# Reshaping a minibinder against a halobacterial TFIIB repeat protein

The target was a transcription factor TFIIB repeat-containing protein from Halobacteria, or possibly one domain of it.

Target sequence: MVEKSAVTSAFHKVVRELELPIAPPQPAEFVPRIASEVEMSIATRERARDILAQLVEDGTHVGQSPAGVAAAALYGASREQGDTVTQSELADAAYASVVTLSRQWQTVKEYVSPDEQDE

Starting binder sequence: SAERRFRASLKEAAKDPVLIKGLQRFAKGEDEEEILKMPLSPEQRAILERVFYDLREYVKALQ

This is the structural model for those sequences.
């Protein structure tokens, strides 16, 4: 007999490895579109992907909108990289409210340099 | 190997948009039994059943 959680875990692992369009979108998948809409630098996009990788590894993204988490990571990365962007602009690009993005930013900012966490 | 068989059956199912929808429901946690109730041709059903069988065999091999 096999445990359902083991079945589910093995399924998602292979789906991810094969890059099949079966699993729900990961937060990092939203970075190219959101960043392009707000015209963010490549450095900011790469840093946002790094922030998201740490978040996902820790499970901090669980229960949150993938697009909203991606927007929050881009906001933090933009602060580190010196890109000028508002939470409102990123929330609009992610189809989220500013309130939702601000809440998600409070969670994401733990992964951003201390100097950029004051908002 | 069991992993190779599962990968092959999953790739075959992924070619069919109808079966992709069933696999998306499975990914969200819906039971195999409920998914197999969707409108499927006999061939489509056989393919999806093979995926679930190969998946369970793959998991057994991991234990």
């Amino acid at each position: 007999m096999v445990e359902k959680s083991a079945v589910t875990s093995a399924f998602h692992k292979v789906v991810r490895e094969l890059e099949l369009p079966i699993a729900p979108p990961q937060p990092a998948e939203f970075v190219p579109r959101i960043a392009s809409e707000v015209e963010m630098s490549i450095a900011t996009r790469e840093r946002a992907r790094d922030i998201l990788a740490q978040l996902v590894e820790d499970g901090t993204h669980v229960g949150q909108s993938p697009a909203g988490v991606a927007a929050a990571a881009l906001y933090g990365a933009s602060r580190e990289q010196g890109d000028t962007v508002t939470q409102s602009e990123l929330a609009d690009a992610a189809y989220a409210s500013v309130v939702t993005l601000s809440r998600q930013w409070q969670t994401v900012k733990e992964y951003v340099s201390p100097d950029e966490q004051d908002e | 190997s069991a992993e190779r068989r599962f990968r092959a059956s999953l790739k075959e199912a992924a070619k069919d948009p109808v079966l992709i929808k069933g696999l998306q429901r499975f990914a969200k946690g819906e039971d195999e039994e409920e998914i197999l109730k969707m409108p499927l041709s006999p061939e489509q059903r056989a393919i999806l059943e093979r995926v679930f069988y190969d998946l369970r065999e793959y998991v057994k091999a991991l234990q």

All structures and binding effects described here came from computation, not from measurement.

## 1. p.Leu23Phe, p.Asp31Gln and p.Val59Met

The first mutant combined p.Leu23Phe, p.Asp31Gln and p.Val59Met, and it scored below the starting binder. Originally, Leu23 in helix 2 had rested against target Phe11 and Ile22, loop residue Asp31 had paired with target Lys4, and Val59 in helix 4 had met target Val2, Ala6 and Val7. The mutant could not be placed reliably on the target, and no single swap could be blamed. The starting binder remained the parent sequence.

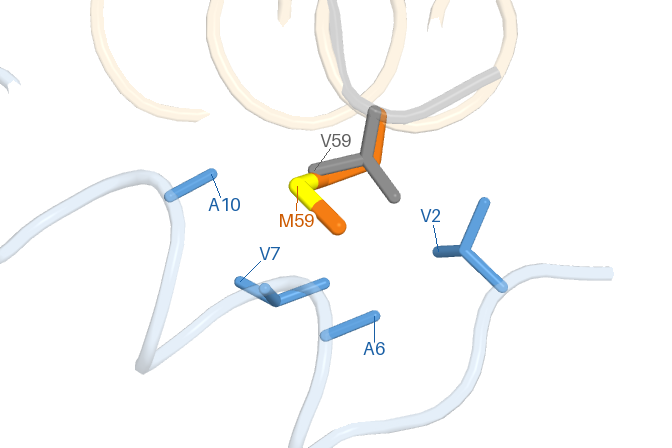
The p.Val59Met swap beside target Val2, Ala6, Val7 and Ala10, with the old side chain gray, the new one orange and target residues blue. In every panel, a dashed line is a polar contact in that particular model; only those that persist from model to model count as bonds in the text.

## 2. p.Leu62Gln

The predicted effect of p.Leu62Gln was neutral. Both side chains at this helix 4 position only grazed target Ala10, so making it polar probably sacrificed little hydrophobic burial. Leucine stayed.

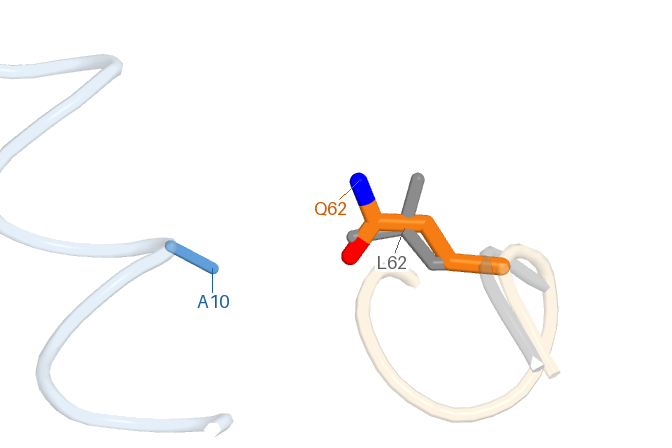
The p.Leu62Gln swap beside target Ala10.

## 3. p.Leu55Phe

With p.Leu55Phe, the design was expected to be a weaker binder. Leu55, in helix 4, had nestled among target Val7, Ala10 and Phe11. No trustworthy bound structure emerged for the mutant, but a rigid aromatic ring may have been too bulky for a space that suited leucine. The swap was dropped.

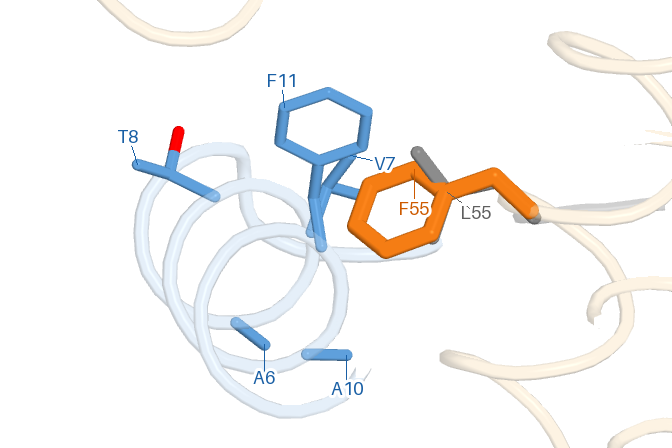
The p.Leu55Phe swap with target Ala6, Val7, Thr8, Ala10 and Phe11.

## 4. p.Phe26Met

The p.Phe26Met mutant scored level with the parent sequence. Methionine preserved this helix 2 position's contact with target Phe11, suggesting that an aromatic partner was unnecessary. Nearby shifts may have offset one another: binder Lys28 gained a salt bridge to target Glu29, while binder Gln24 lost its hydrogen bond to the backbone of target Pro21. Phe26 was retained.

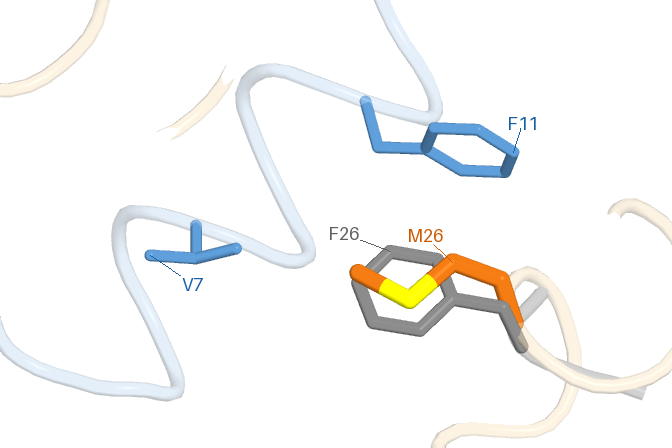
The p.Phe26Met swap near target Val7 and Phe11.

## 5. p.Ala27Trp

The swap p.Ala27Trp had a positive predicted effect. Ala27, in helix 2, had offered only a backbone hydrogen bond to target His12. Tryptophan also hydrogen-bonded to that histidine and spread across target Phe11, His12, Val15, Ile22, Pro24, Pro25 and Phe30. Its broad indole ring probably filled a largely nonpolar hollow that a methyl group had left open. Binder Gln24 meanwhile moved its hydrogen bond from the backbone of target Pro21 to that of Ala23. This mutant became the parent sequence.

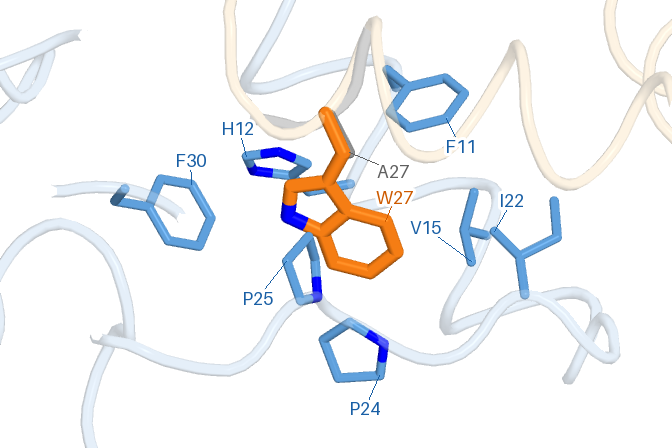
The p.Ala27Trp swap among target Phe11, His12, Val15, Ile22, Pro24, Pro25 and Phe30.

## 6. p.Trp27Tyr

At the same position, p.Trp27Tyr left the score about unchanged. Tyrosine covered much of the same surface, giving up target Pro25 and Phe30 but reaching Ala23 and hydrogen-bonding to Arg16. Binder Asp31 also formed a salt bridge with target Lys4. Either large aromatic seemed to suit the hollow, and Trp27 was kept.

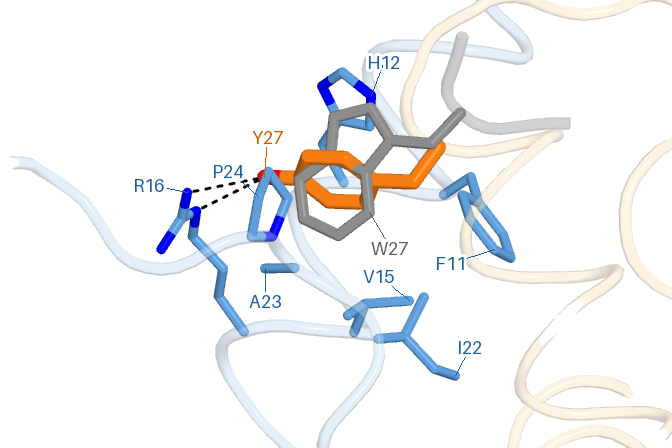
The p.Trp27Tyr swap with target Phe11, His12, Val15, Arg16, Ile22, Ala23 and Pro24.

## 7. p.Lys28Ile

The mutant carrying p.Lys28Ile was superior by the score. Lys28, in helix 2, had lain against target Pro25 and Glu29, forming a salt bridge with the latter. Isoleucine surrendered that bridge but extended the packing to target Phe30 and Arg33, keeping the backbone hydrogen bond to Arg33. Exposed salt bridges compete with water, so the added nonpolar contact plausibly outweighed the charge pair. Ile28 was carried forward.

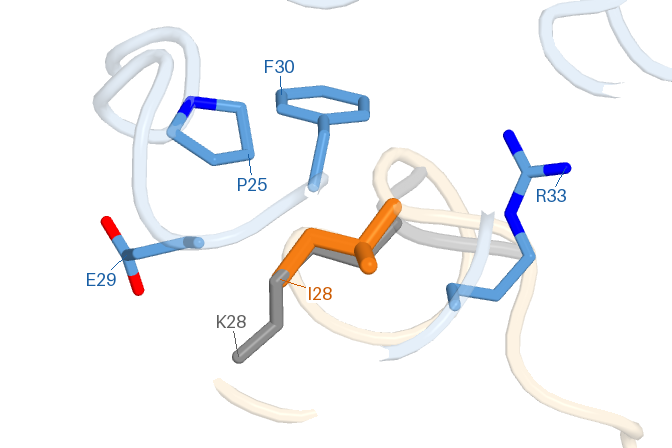
The p.Lys28Ile swap facing target Pro25, Glu29, Phe30 and Arg33.

## 8. p.Gln24Trp

Introducing p.Gln24Trp made no appreciable predicted difference. Like glutamine, tryptophan at this helix 2 position hydrogen-bonded to the backbone of target Ala23. It also leaned on target Ile22, Pro25 and Glu29, while binder Ala14 lost touch with target Ile22. The contacts did not clearly explain why the extra packing brought no benefit. Gln24 remained.

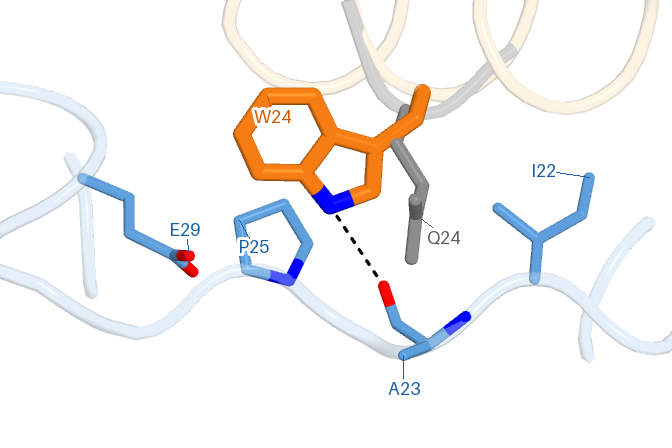
The p.Gln24Trp swap near target Ile22, Ala23, Pro25 and Glu29.

## 9. p.Arg7Lys

In helix 1, p.Arg7Lys scored on a par with the parent sequence. Both residues formed a salt bridge with target Glu17 and touched Leu18, and lysine also reached target Val14. A positive charge on a long aliphatic stem apparently served in either form. The swap was not adopted here.

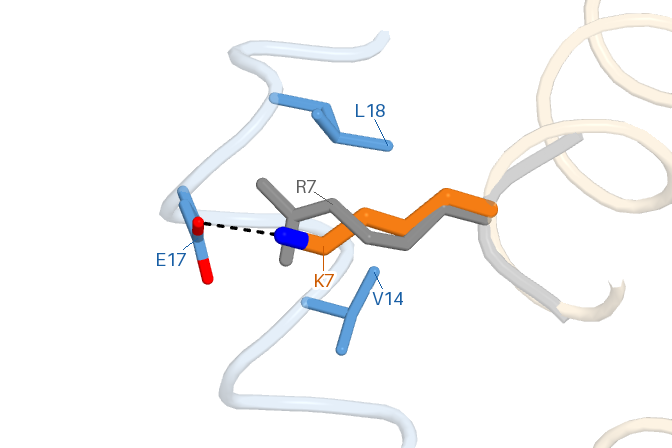
The p.Arg7Lys swap beside target Val14, Glu17 and Leu18.

## 10. p.Phe6Leu, p.Phe26Val and p.Ile28Phe

Together, p.Phe6Leu, p.Phe26Val and p.Ile28Phe had a strongly negative predicted effect. Binder position 6, in helix 1, kept target Val14 but lost Phe11. Binder position 26 kept target Phe11 but lost Val7, and binder Phe28 lacked isoleucine's packing against target Arg33. Shrinking two side chains around target Phe11 may have loosened the hydrophobic center of the interface, although the swaps were not tested separately. All were discarded.

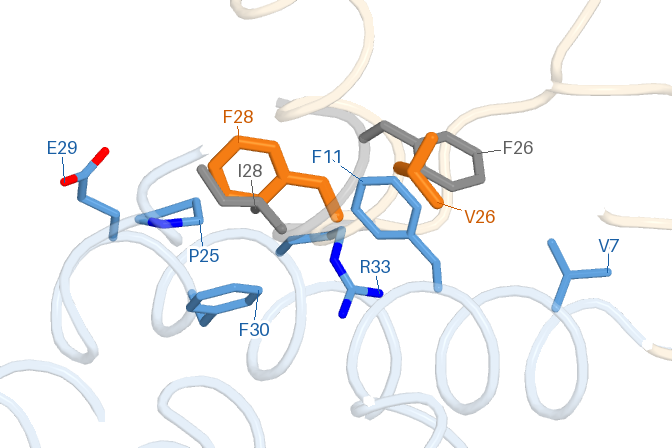
The p.Ile28Phe and p.Phe26Val swaps with target Val7, Phe11, Pro25, Glu29, Phe30 and Arg33.

## 11. p.Arg56Met

The p.Arg56Met mutant was expected to bind about as well as the parent sequence. Arg56, in helix 4, had merely brushed target Val2 and Val7, whereas methionine settled against both. That closer contact may have been too peripheral to matter, and arginine stayed.

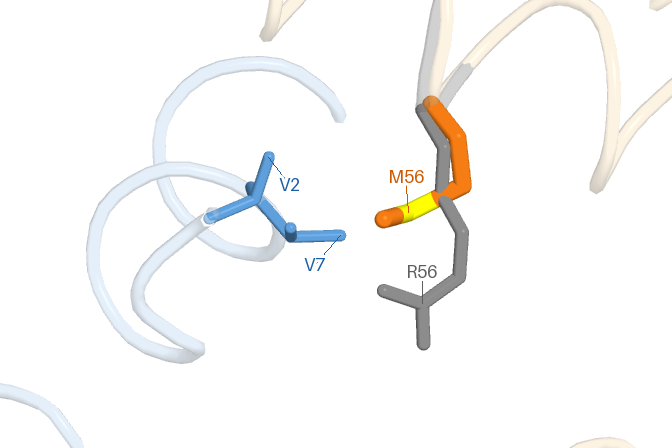
The p.Arg56Met swap next to target Val2 and Val7.

## 12. p.Gln24Gly, p.Ile28Ser and p.Asp31Asn

The combination of p.Gln24Gly, p.Ile28Ser and p.Asp31Asn was inferior by the score. Binder Gly24 lost the hydrogen bond to target Ala23, and binder Ser28 left the patch around target Pro25 and Phe30 for Pro66. Binder Asn31 skimmed target Tyr95, whereas aspartate had lacked a steady partner in this parent sequence. Lost packing and glycine's tendency to destabilize helices were both plausible causes. None of the swaps was kept.

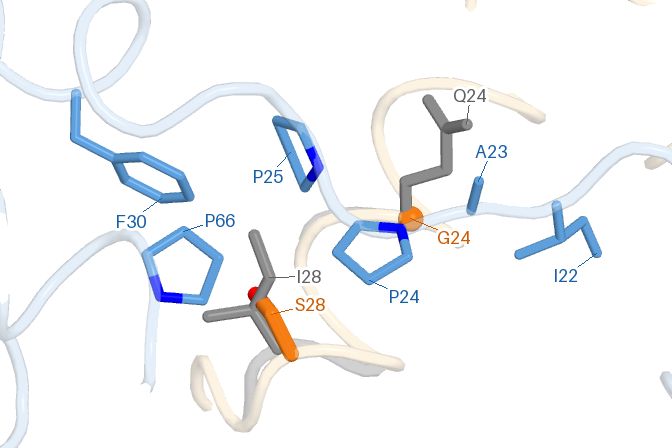
The p.Ile28Ser and p.Gln24Gly swaps with target Ile22, Ala23, Pro24, Pro25, Phe30 and Pro66.

## 13. p.Lys60Arg

The score hardly moved with p.Lys60Arg. Either side chain reached from helix 4 to target Val2, a nonpolar partner that presumably had little preference between their charged tips. Lys60 was retained.

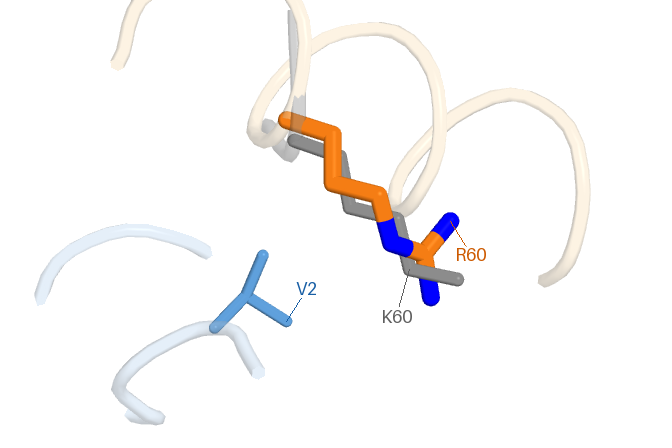
The p.Lys60Arg swap beside target Val2.

## 14. p.Arg7Lys, p.Phe26Ile and p.Asp31Glu

A mutant with p.Arg7Lys, p.Phe26Ile and p.Asp31Glu scored above the parent sequence. Binder Lys7 maintained the salt bridge to target Glu17 and added Val14, while binder Ile26 held target Phe11 but released Val7. Binder Glu31, one methylene longer than aspartate, formed a salt bridge to target Lys4 that the parent sequence lacked. Binder Leu10 and Tyr58 also gained contact with target Phe11 and Val14, respectively.

Because p.Arg7Lys alone had been neutral, the gain probably involved the other swaps or their combination. All three entered the parent sequence.

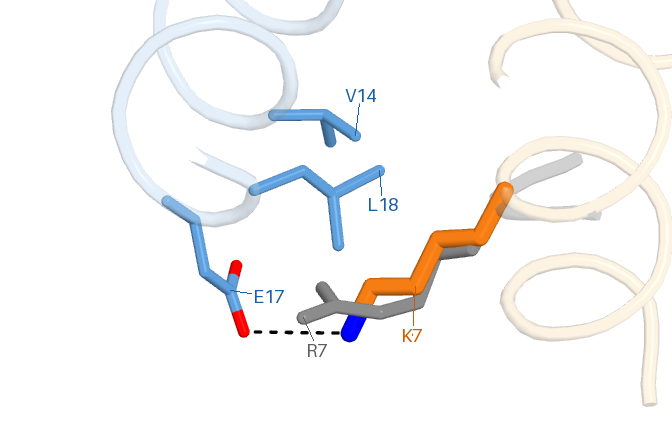
The p.Arg7Lys swap with target Val14, Glu17 and Leu18.

## 15. p.Ala14Leu

With p.Ala14Leu, the design was expected to be a much weaker binder. Ala14, in helix 1, had sat against target Leu20, and leucine reached target Ile22 as well. Along the same helix, however, Lys7 lost its salt bridge to target Glu17, Leu10 left target Phe11, and Lys11 left target Leu18. The larger side chain probably wedged the helix away from the target. Alanine stayed.

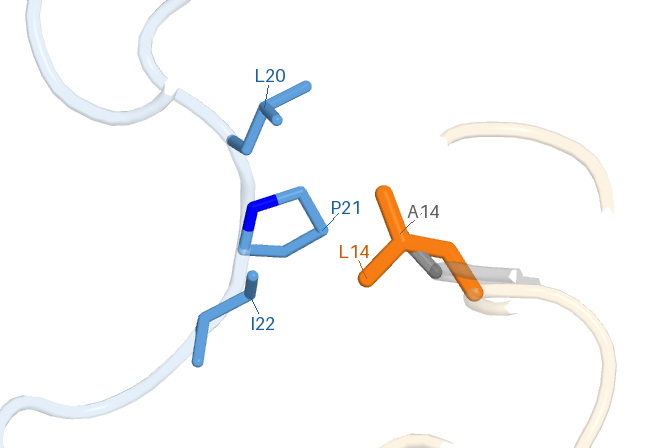
The p.Ala14Leu swap near target Leu20, Pro21 and Ile22.

## 16. p.Glu31Ile

The predicted effect of p.Glu31Ile was negative. Glutamate in the binder's loop had paired with target Lys4, whereas uncharged isoleucine made only glancing contact. This suggested that the salt bridge was useful, and Glu31 was kept.

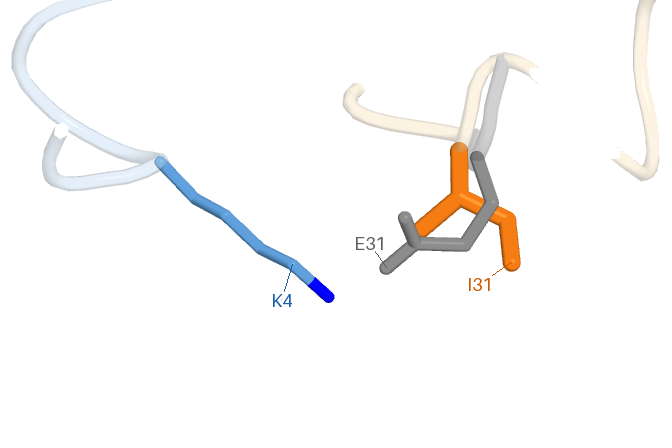
The p.Glu31Ile swap beside target Lys4.

## The resulting design

The best design was mutant 14, which scored far above the starting binder and had a confidently predicted interface. It carried p.Arg7Lys, p.Phe26Ile, p.Ala27Trp, p.Lys28Ile and p.Asp31Glu.

Final binder sequence: SAERRFKASLKEAAKDPVLIKGLQRIWIGEEEEEILKMPLSPEQRAILERVFYDLREYVKALQ

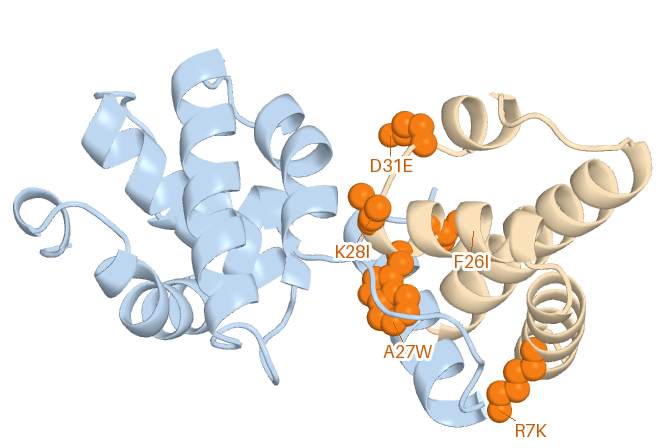
The whole final complex, with the target pale blue, the binder pale orange and side chains that differ from the start as orange spheres.

## What the predictions favored

The predictions favored a mainly hydrophobic interface centered on target Phe11. Binder position 27 called for a large aromatic, tryptophan or tyrosine, between the target helix bearing Phe11 and His12 and the loop bearing Ile22 and Pro24. At binder position 28, isoleucine was preferred to lysine against target Pro25 and Phe30. Binder Phe6, Leu10, Leu23 and Leu55 also surrounded target Phe11, along with a hydrophobic residue at position 26, where phenylalanine, methionine and isoleucine all appeared acceptable.

Around that center, the models favored complementary charges: lysine or arginine at binder position 7 for target Glu17, and glutamate at position 31 for target Lys4. Single swaps at binder positions 24, 56, 60 and 62 changed little, even when they added contacts.

The clearest things to avoid were extra bulk at binder Ala14 or Leu55 and loss of the charge at Glu31. Combinations that shrank binder positions 6 and 26, trimmed 24 and 28, or enlarged 23 and 59 were also disfavored, though their individual swaps were never isolated. A larger side chain seemed to help only where the target had room for it.